Engineer: The target is a bacterial DUF4258 domain-containing protein.

Target sequence: MSTPIEMTWHASQRLQERGAAFDEVEQAVRTGKWQPASHGKWHAAADFPYNAVSPVNGQFYRWKTVDAVFVEELDRIVVVTVKVYYYNS

Starting minibinder: MSERDRDNRLYQSLYYDVLDIVDQHGTEKDWKVVKAKFADFIKENGKTKQGNLSKKAAKELLRLAKEESDSEAFREIGELAESFLRSQ

The two are predicted to dock like this:
């Protein structure tokens, strides 16, 4: 049974604003390399085809990186924010 | 990753860090100033072929932080921009 992944309300708001979905966040956390972030947090990322206009700057991009920032608690992972980086190659 | 894509990633990281600072420490005025500055900056620079968008953005944020010197959020934005420029 995998450790459950939950999102704060703040992180959930960032999904739509920045163009990510929960299953992409989950993939980043479960498959990405965990790297240290500030204040005892972690981040991990995954890359996806996108081929659309980014909601962040209105420009077309072929690819995105979904980078989740999270804390590890005893029995769950809590995503506190999400960053989405758009690129073409 | 191309140099332009790497620069754009750095710009986006800086943008998100600024928005997070304003979310935590900013007033409604701070939000309006930040949103307007990024909109104007992207309008003027978003299609540049120079590959220095992130550095230009950091310099503009530092200048703006000095203009908004009585804002707690812009003090933190200024520190963020200085740290970014030192790492380049």
């Amino acid at each position: 049974m995998s450790t459950p992944i939950e999102m704060t309300w703040h992180a959930s708001q960032r999904l739509q604003e920045r163009g990510a979905a929960f299953d992409e966040v989950e993939q980043a956390v479960r498959t990405g390399k965990w790297q240290p972030a500030s204040h005892g947090k972690w981040h991990a990322a995954a890359d996806f085809p996108y081929n659309a206009v980014s909601p962040v700057n209105g420009q077309f991009y072929r690819w995105k990186t979904v980078d989740a920032v999270f804390v590890e608690e005893l029995d769950r992972i809590v995503v506190v924010t999400v960053k989405v980086y758009y690129y073409n190659s | 990753m191309s140099e332009r894509d790497r620069d754009n990633r750095l710009y986006q990281s800086l943008y998100y860090d600024v928005l997070d600072i304003v979310d935590q420490h900013g007033t409604e005025k701070d939000w309006k100033v930040v949103k307007a500055k990024f909109a104007d900056f992207i309008k003027e620079n978003g299609k540049t072929k120079q590959g220095n968008l992130s550095k230009k953005a950091a310099k503009e944020l530092l200048r703006l932080a000095k203009e908004e010197s009585d804002s707690e959020a812009f003090r933190e934005i200024g520190e963020l921009a200085e740290s970014f420029l030192r790492s380049q």

Analyst: All structures and binding effects here are predictions; none of these binders has been made or tested.

Engineer: What happens with Y15F, Y16D, D17Q and G46S in the binder?

Analyst: Predicted binding is weaker, and the mutant has no reliable placement on the target. In the starting design, our baseline, binder Tyr16 lies against target Arg18, Lys83, Val84 and Tyr85, a surface that a small aspartate is unlikely to cover. Binder Tyr15 rests on target Val56, Asp17 forms a salt bridge with target Lys83, and Gly46 grazes target Gln59. No one mutation can be blamed.

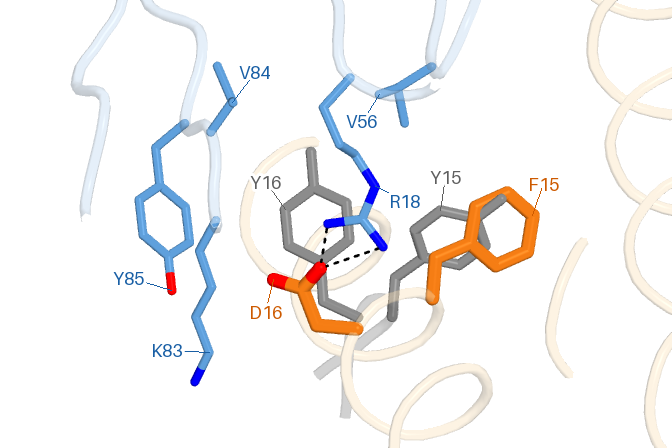
Y16D and Y15F near target Arg18, Val56, Lys83 and Tyr85, with old side chains gray, new ones orange and target residues blue. Dashes in these pictures mark polar contacts in a single prediction; a bond that most other predictions lack is treated as absent in the text.

Engineer: How about Q12N, D17N and D23H?

Analyst: This mutant comes out behind in the prediction, with an uncertain binding position. Binder Gln12 lies along target Tyr85 and hydrogen-bonds to the backbone of target Tyr86, which a shorter asparagine may not reach. D17N removes the charge facing target Lys83, while binder Asp23 only brushes target His10 and Arg14.

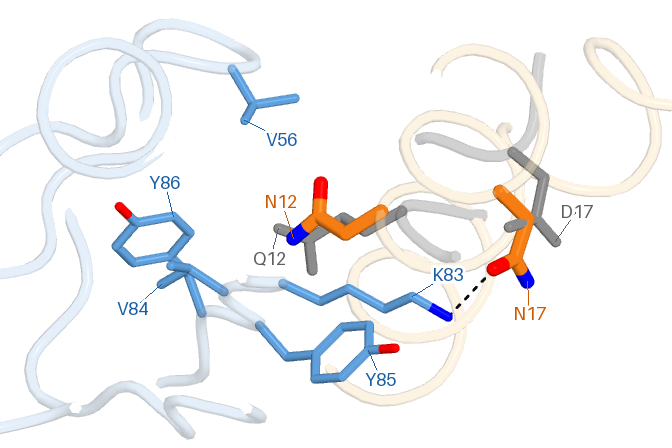
Q12N and D17N beside target Lys83, Tyr85 and Tyr86.

Engineer: And D17Y alone?

Analyst: The modelled interaction gets weaker, and no dependable complex emerges. Tyrosine cannot form the salt bridge that binder Asp17 makes with target Lys83. Every replacement so far removes that charge, so it probably helps this baseline.

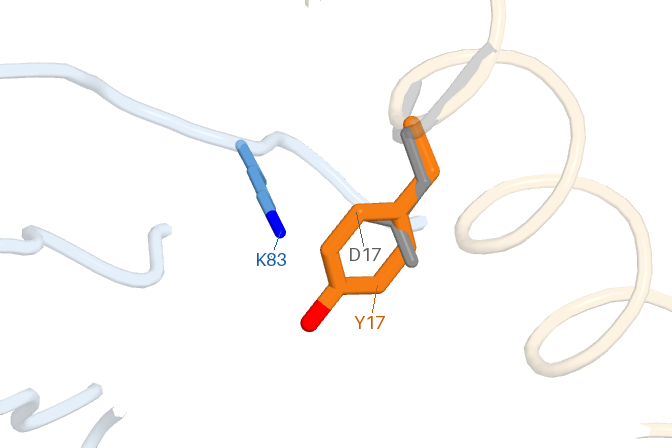
D17Y, overlaid on the baseline pose, near target Lys83.

Engineer: What does D20P do?

Analyst: Predicted affinity is lower, with the binder's placement unresolved. Its Asp20, in the first helix, only skims target Thr81 and Lys83. Proline removes a negative charge near that lysine and may also distort the helix, since it lacks a backbone amide hydrogen.

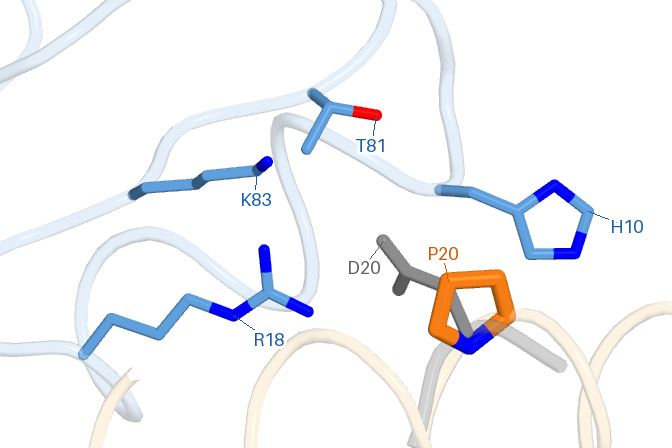
D20P with target His10, Arg18, Thr81 and Lys83.

Engineer: What about N45L, in the second helix?

Analyst: Predicted binding is much stronger, and this mutant becomes the baseline. Binder Asn45 has no lasting contact with the target, whereas leucine settles against target Asn57 and Gln59. Even polar side chains have carbon stretches that a leucine can cover, which may explain the gain.

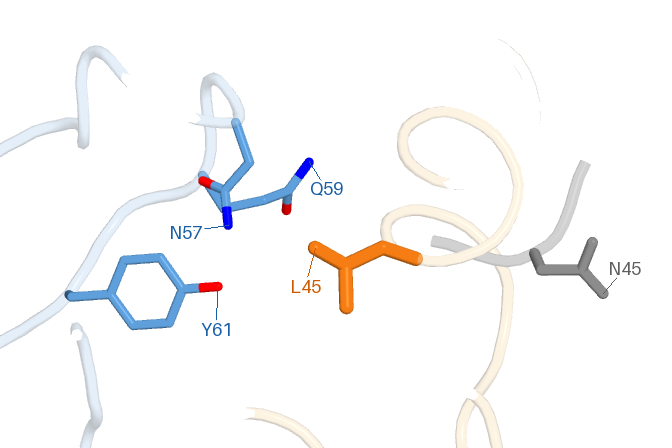
N45L by target Asn57, Gln59 and Tyr61, with the old binder overlaid on the new pose.

Engineer: Suppose we combine D5I, R9K, I42L and L45A.

Analyst: The mutant falls far behind in the prediction and cannot be placed with confidence. Isoleucine cannot supply the hydrogen bonds from binder Asp5 to target Asn88 and Ser89, and alanine trims away the leucine that just helped. Binder Arg9 and Ile42 also touch the target, at Tyr85 and Asn57 respectively, so the cause stays open.

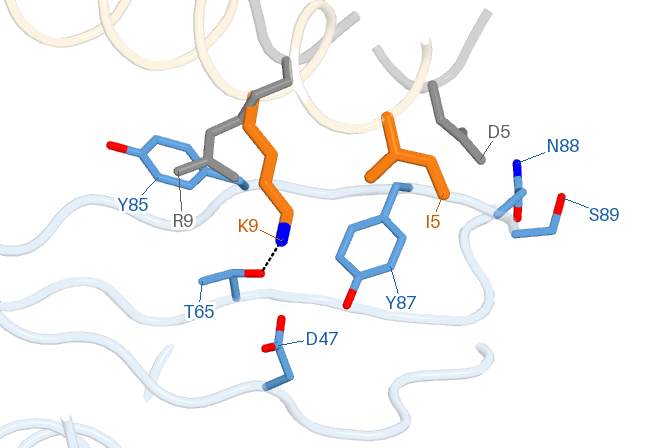
D5I and R9K near target Tyr85, Tyr87, Asn88 and Ser89.

Engineer: How does D20L fare?

Analyst: Predicted affinity is far lower, with no trustworthy binding position. In this baseline, binder Asp20 forms a salt bridge with target Lys83. Leucine suits a helix yet loses out as proline did, suggesting that the acidic side chain itself matters.

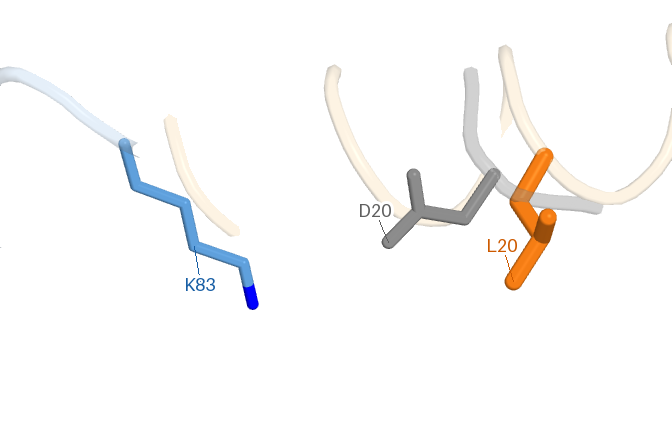
D20L beside target Lys83.

Engineer: What comes of D5V, N8D and I42M?

Analyst: The modelled interaction gets stronger, so all three carry forward. Binder Ile42 touches target Asn57; the longer methionine also reaches target Val56, and its backbone hydrogen-bonds to Asn57. Binder Arg9 and Ser13 gain hydrogen bonds to target Thr65 and Lys83 respectively, and Asp20 pairs with target Arg18.

There are costs. Binder position 5 lets go of the target's tail, position 8 loses its hydrogen bond to target Tyr61, and Leu45 loses its contacts. The gains apparently outweigh these, but no single mutation can take the credit.

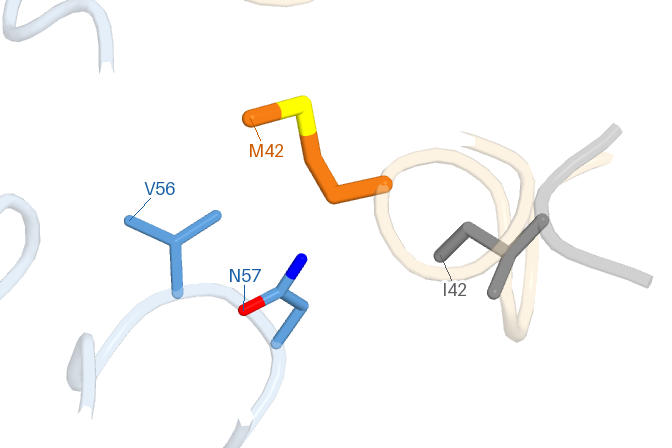
I42M by target Val56 and Asn57, with the old binder overlaid on the new pose.

Engineer: And V5D, Y11W, L19E and M42L together?

Analyst: This mutant comes out far ahead in the prediction and is the new baseline. The restored binder Asp5 lies against target Tyr87 and Ser89, hydrogen-bonding to Ser89 and the backbone of Asn88. Binder Trp11 covers target Val56 and Asn57, where the smaller tyrosine made no steady contact. Binder Glu19 turns a glancing contact with target Arg18 into a salt bridge, although it sits near the like-charged target Glu17.

The binder shifts: its Asp8 now rests on target Tyr61, Leu42 only grazes target Asn57, and the recent hydrogen bonds from Arg9 and Ser13 disappear. The individual contributions cannot be separated.

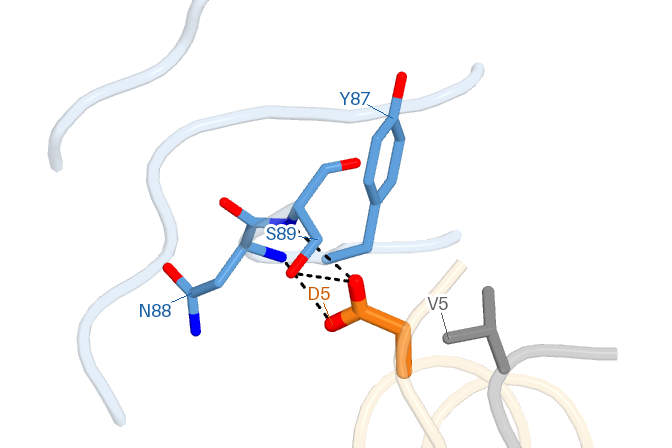
V5D beside target Tyr87, Asn88 and Ser89.

Engineer: What is the effect of R9L, D17E and K47H?

Analyst: Predicted binding is much weaker, though the contacts hardly explain why. Binder Leu9 lies against target Tyr85 as arginine does, and position 47 still brushes target Gln59. Binder Glu17 keeps the charge but loses Asp17's by now faint contact with target Lys83, while Gln12 gains contact with target Tyr86.

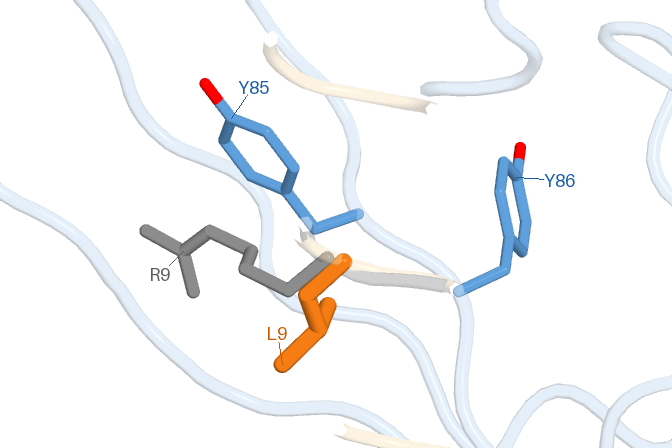
R9L with target Tyr85 and Tyr86.

Engineer: What about H25Y by itself?

Analyst: The modelled interaction gets far weaker, and the binder's placement becomes uncertain. Its His25, in the first helix, has no steady target contact to lose. The larger ring might disturb the binder's own fold, but that is a guess.

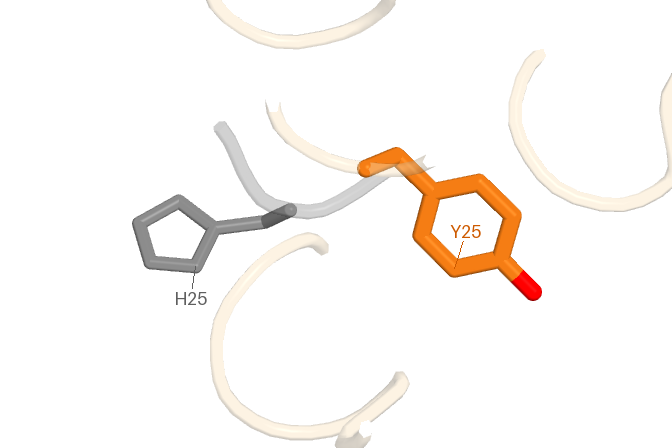
H25Y, with no target residue close enough to draw.

Engineer: How do R9V, Y16W, W31E and L42Q turn out?

Analyst: Predicted affinity drops sharply. Binder Trp16 keeps much of tyrosine's contact surface and reaches target Val56, while Val9 touches target Tyr87 as well as Tyr85. Binder Gln42 remains marginal, and Glu31 loses tryptophan's light contact with target Arg14. The pose shifts, however, separating binder Trp11 from target Val56 and ending Asp5's hydrogen bond to target Asn88. The new contacts may not compensate for those losses.

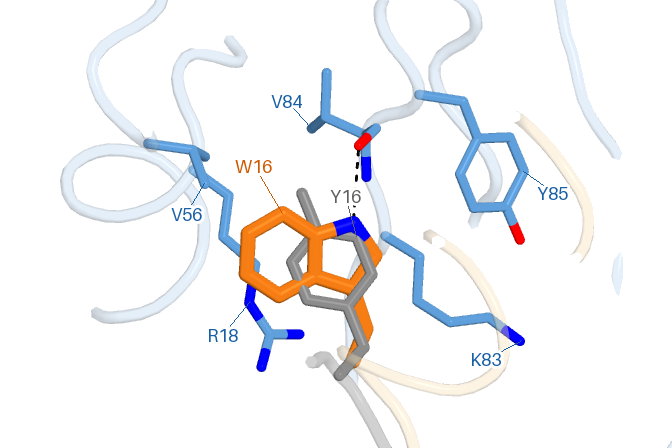
Y16W among target Arg18, Val56, Lys83, Val84 and Tyr85.

Engineer: Does K59E, in the binder's third helix, change anything?

Analyst: Predicted binding is about the same, and the baseline keeps its lysine. Neither side chain has a lasting contact with the target, which probably explains why reversing the charge matters so little.

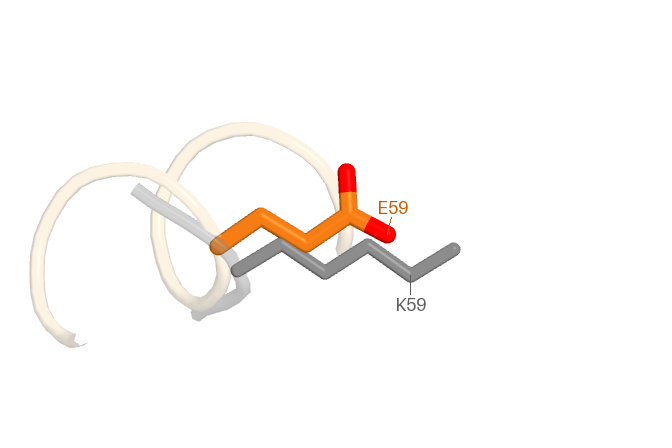
K59E, with no target residue within drawing range.

Engineer: And K59E along with V33I and K37L?

Analyst: That combination lands far behind in the prediction. None of these binder positions holds a target contact before or after. Since K59E alone is neutral, suspicion falls on the second-helix mutations or on the combination. The effect seems indirect: binder Trp11 loses target Val56 and Lys43 loses target Asn57, although new salt bridges form with target Arg14 and Lys83.

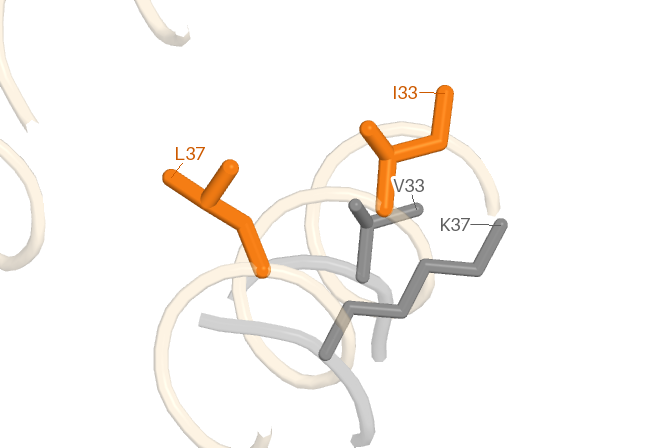
V33I and K37L, with no target residue near enough to show.

Engineer: What happens with D8E, R9E, K43H and K47M?

Analyst: The modelled interaction weakens greatly, leaving no credible pose. In the baseline, binder Asp8 hydrogen-bonds to target Tyr61, Arg9 lies along target Tyr85, Lys43 touches target Asn57 and Lys47 skims target Gln59. Lengthening the aspartate could spoil its fit, and the other mutations remove positive charge, but their effects are entangled.

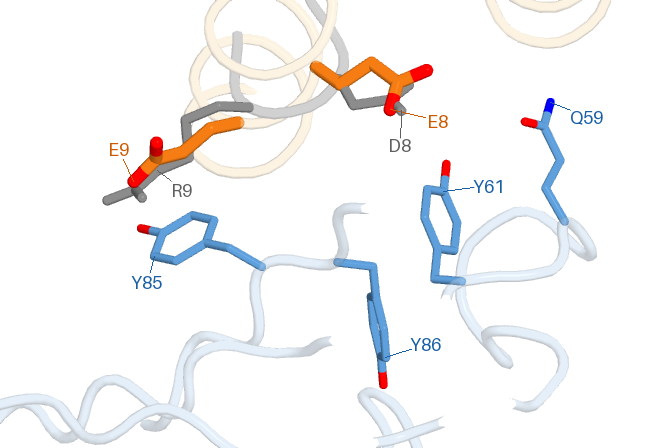
D8E and R9E near target Gln59, Tyr61, Tyr85 and Tyr86.

Engineer: How about S13T, Y15H and Y16Q?

Analyst: Predicted affinity is much lower. Binder Gln16 still touches target Arg18 and hydrogen-bonds to the backbone of target Val84, but no longer lies against Lys83, Val84 or Tyr85. Binder His15 loses target Val56, and position 13 stays peripheral. The pose shifts, pulling binder Trp11 away too. New polar contacts appear, yet seem a poor substitute for the aromatic packing.

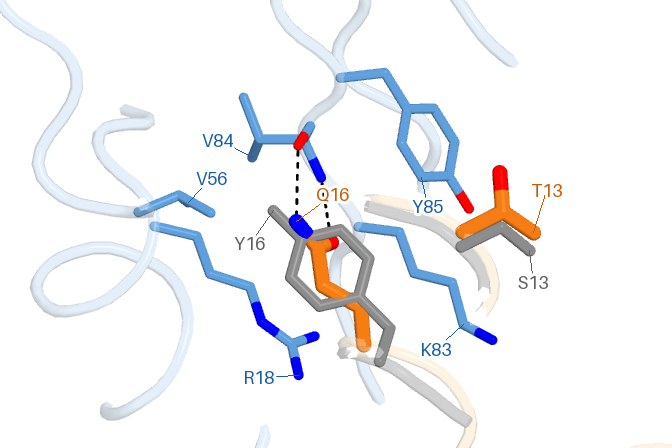
Y16Q and S13T near target Arg18, Lys83, Val84 and Tyr85.

Engineer: What do Y16K, E19M and L42T give?

Analyst: Much weaker predicted binding, with no well-defined complex. Lysine at binder position 16 would bring a positive charge between target Arg18 and Lys83, while methionine cannot keep binder Glu19's salt bridge to Arg18. Either could hurt. Binder Leu42 has only a faint contact with target Asn57 to lose.

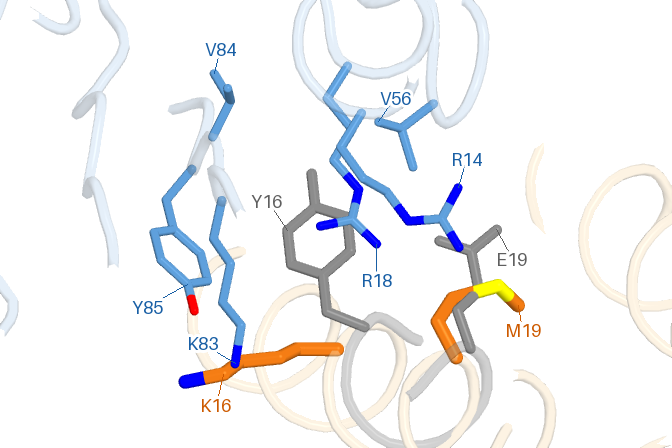
Y16K and E19M, overlaid on the baseline pose, near target Arg14, Arg18 and Lys83.

Engineer: And Y16L, D23Y and L42A?

Analyst: The mutant trails far behind in the prediction. Binder Leu16 still touches target Arg18, Lys83 and Tyr85, but lacks the hydroxyl for bonding to target Val84's backbone. Binder Tyr23 rests on target Arg14 and hydrogen-bonds to target Glu17, replacing aspartate's salt bridge to Arg14 and hydrogen bond to target His10. Binder Ala42 and Leu45 settle against target Asn57, but Asp5 loses its backbone bonds to the target's tail. Any of these losses may contribute.

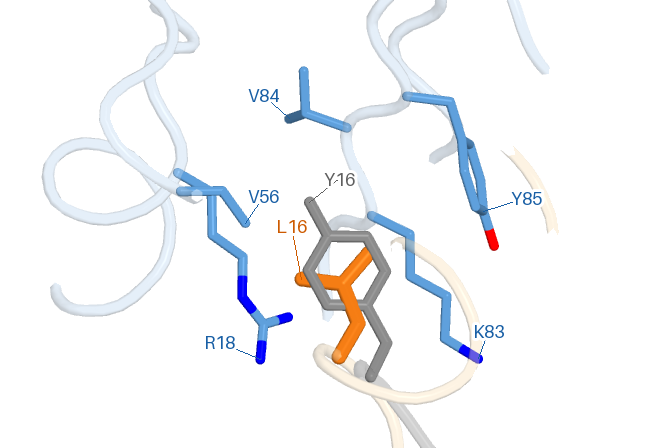
Y16L among target Arg18, Val56, Lys83, Val84 and Tyr85.

Engineer: Which design is best overall?

Analyst: The baseline carrying N8D, Y11W, L19E, I42L and N45L relative to the start. Its predicted binding is far stronger, and its interface is modelled with confidence.

Final sequence: MSERDRDDRLWQSLYYDVEDIVDQHGTEKDWKVVKAKFADFLKELGKTKQGNLSKKAAKELLRLAKEESDSEAFREIGELAESFLRSQ

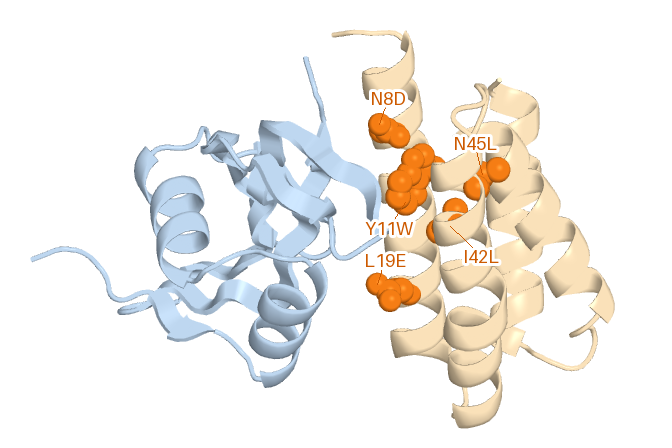
The final complex, with the target pale blue, the binder pale orange and side chains that differ from the start as orange spheres.

Engineer: So what does this target want from a binder?

Analyst: The predictions favor a first helix combining aromatic packing with well-placed acids. Binder Tyr16 is central, with a ring that spans target Arg18 and Lys83 through Tyr85, plus a hydrogen bond to Val84's backbone. Every mutant replacing it fares worse, though always with other mutations present. Binder Trp11 and Tyr15 cover target Val56, while the long Arg9 and Gln12 line target Tyr85, with Gln12 also bonding to target Tyr86's backbone.

Acidic binder residues Glu19, Asp20 and Asp23 pair with target Arg18, Lys83 and Arg14 respectively. Toward the helix's other end, binder Asp5 holds the target's tail and Asp8 meets target Tyr61, although one improved mutant manages without either contact. On the second helix, binder Lys43 touches target Asn57, and leucine is favored over asparagine at 45, even though its direct contacts do not persist.

The predictions argue against removing the acids facing target Lys83, putting proline in the binding helix, or trading aromatic packing for scattered polar contacts. They also discourage treating positions outside the interface as free to change: binder Lys59 tolerates a charge reversal, but H25Y alone sharply lowers predicted affinity.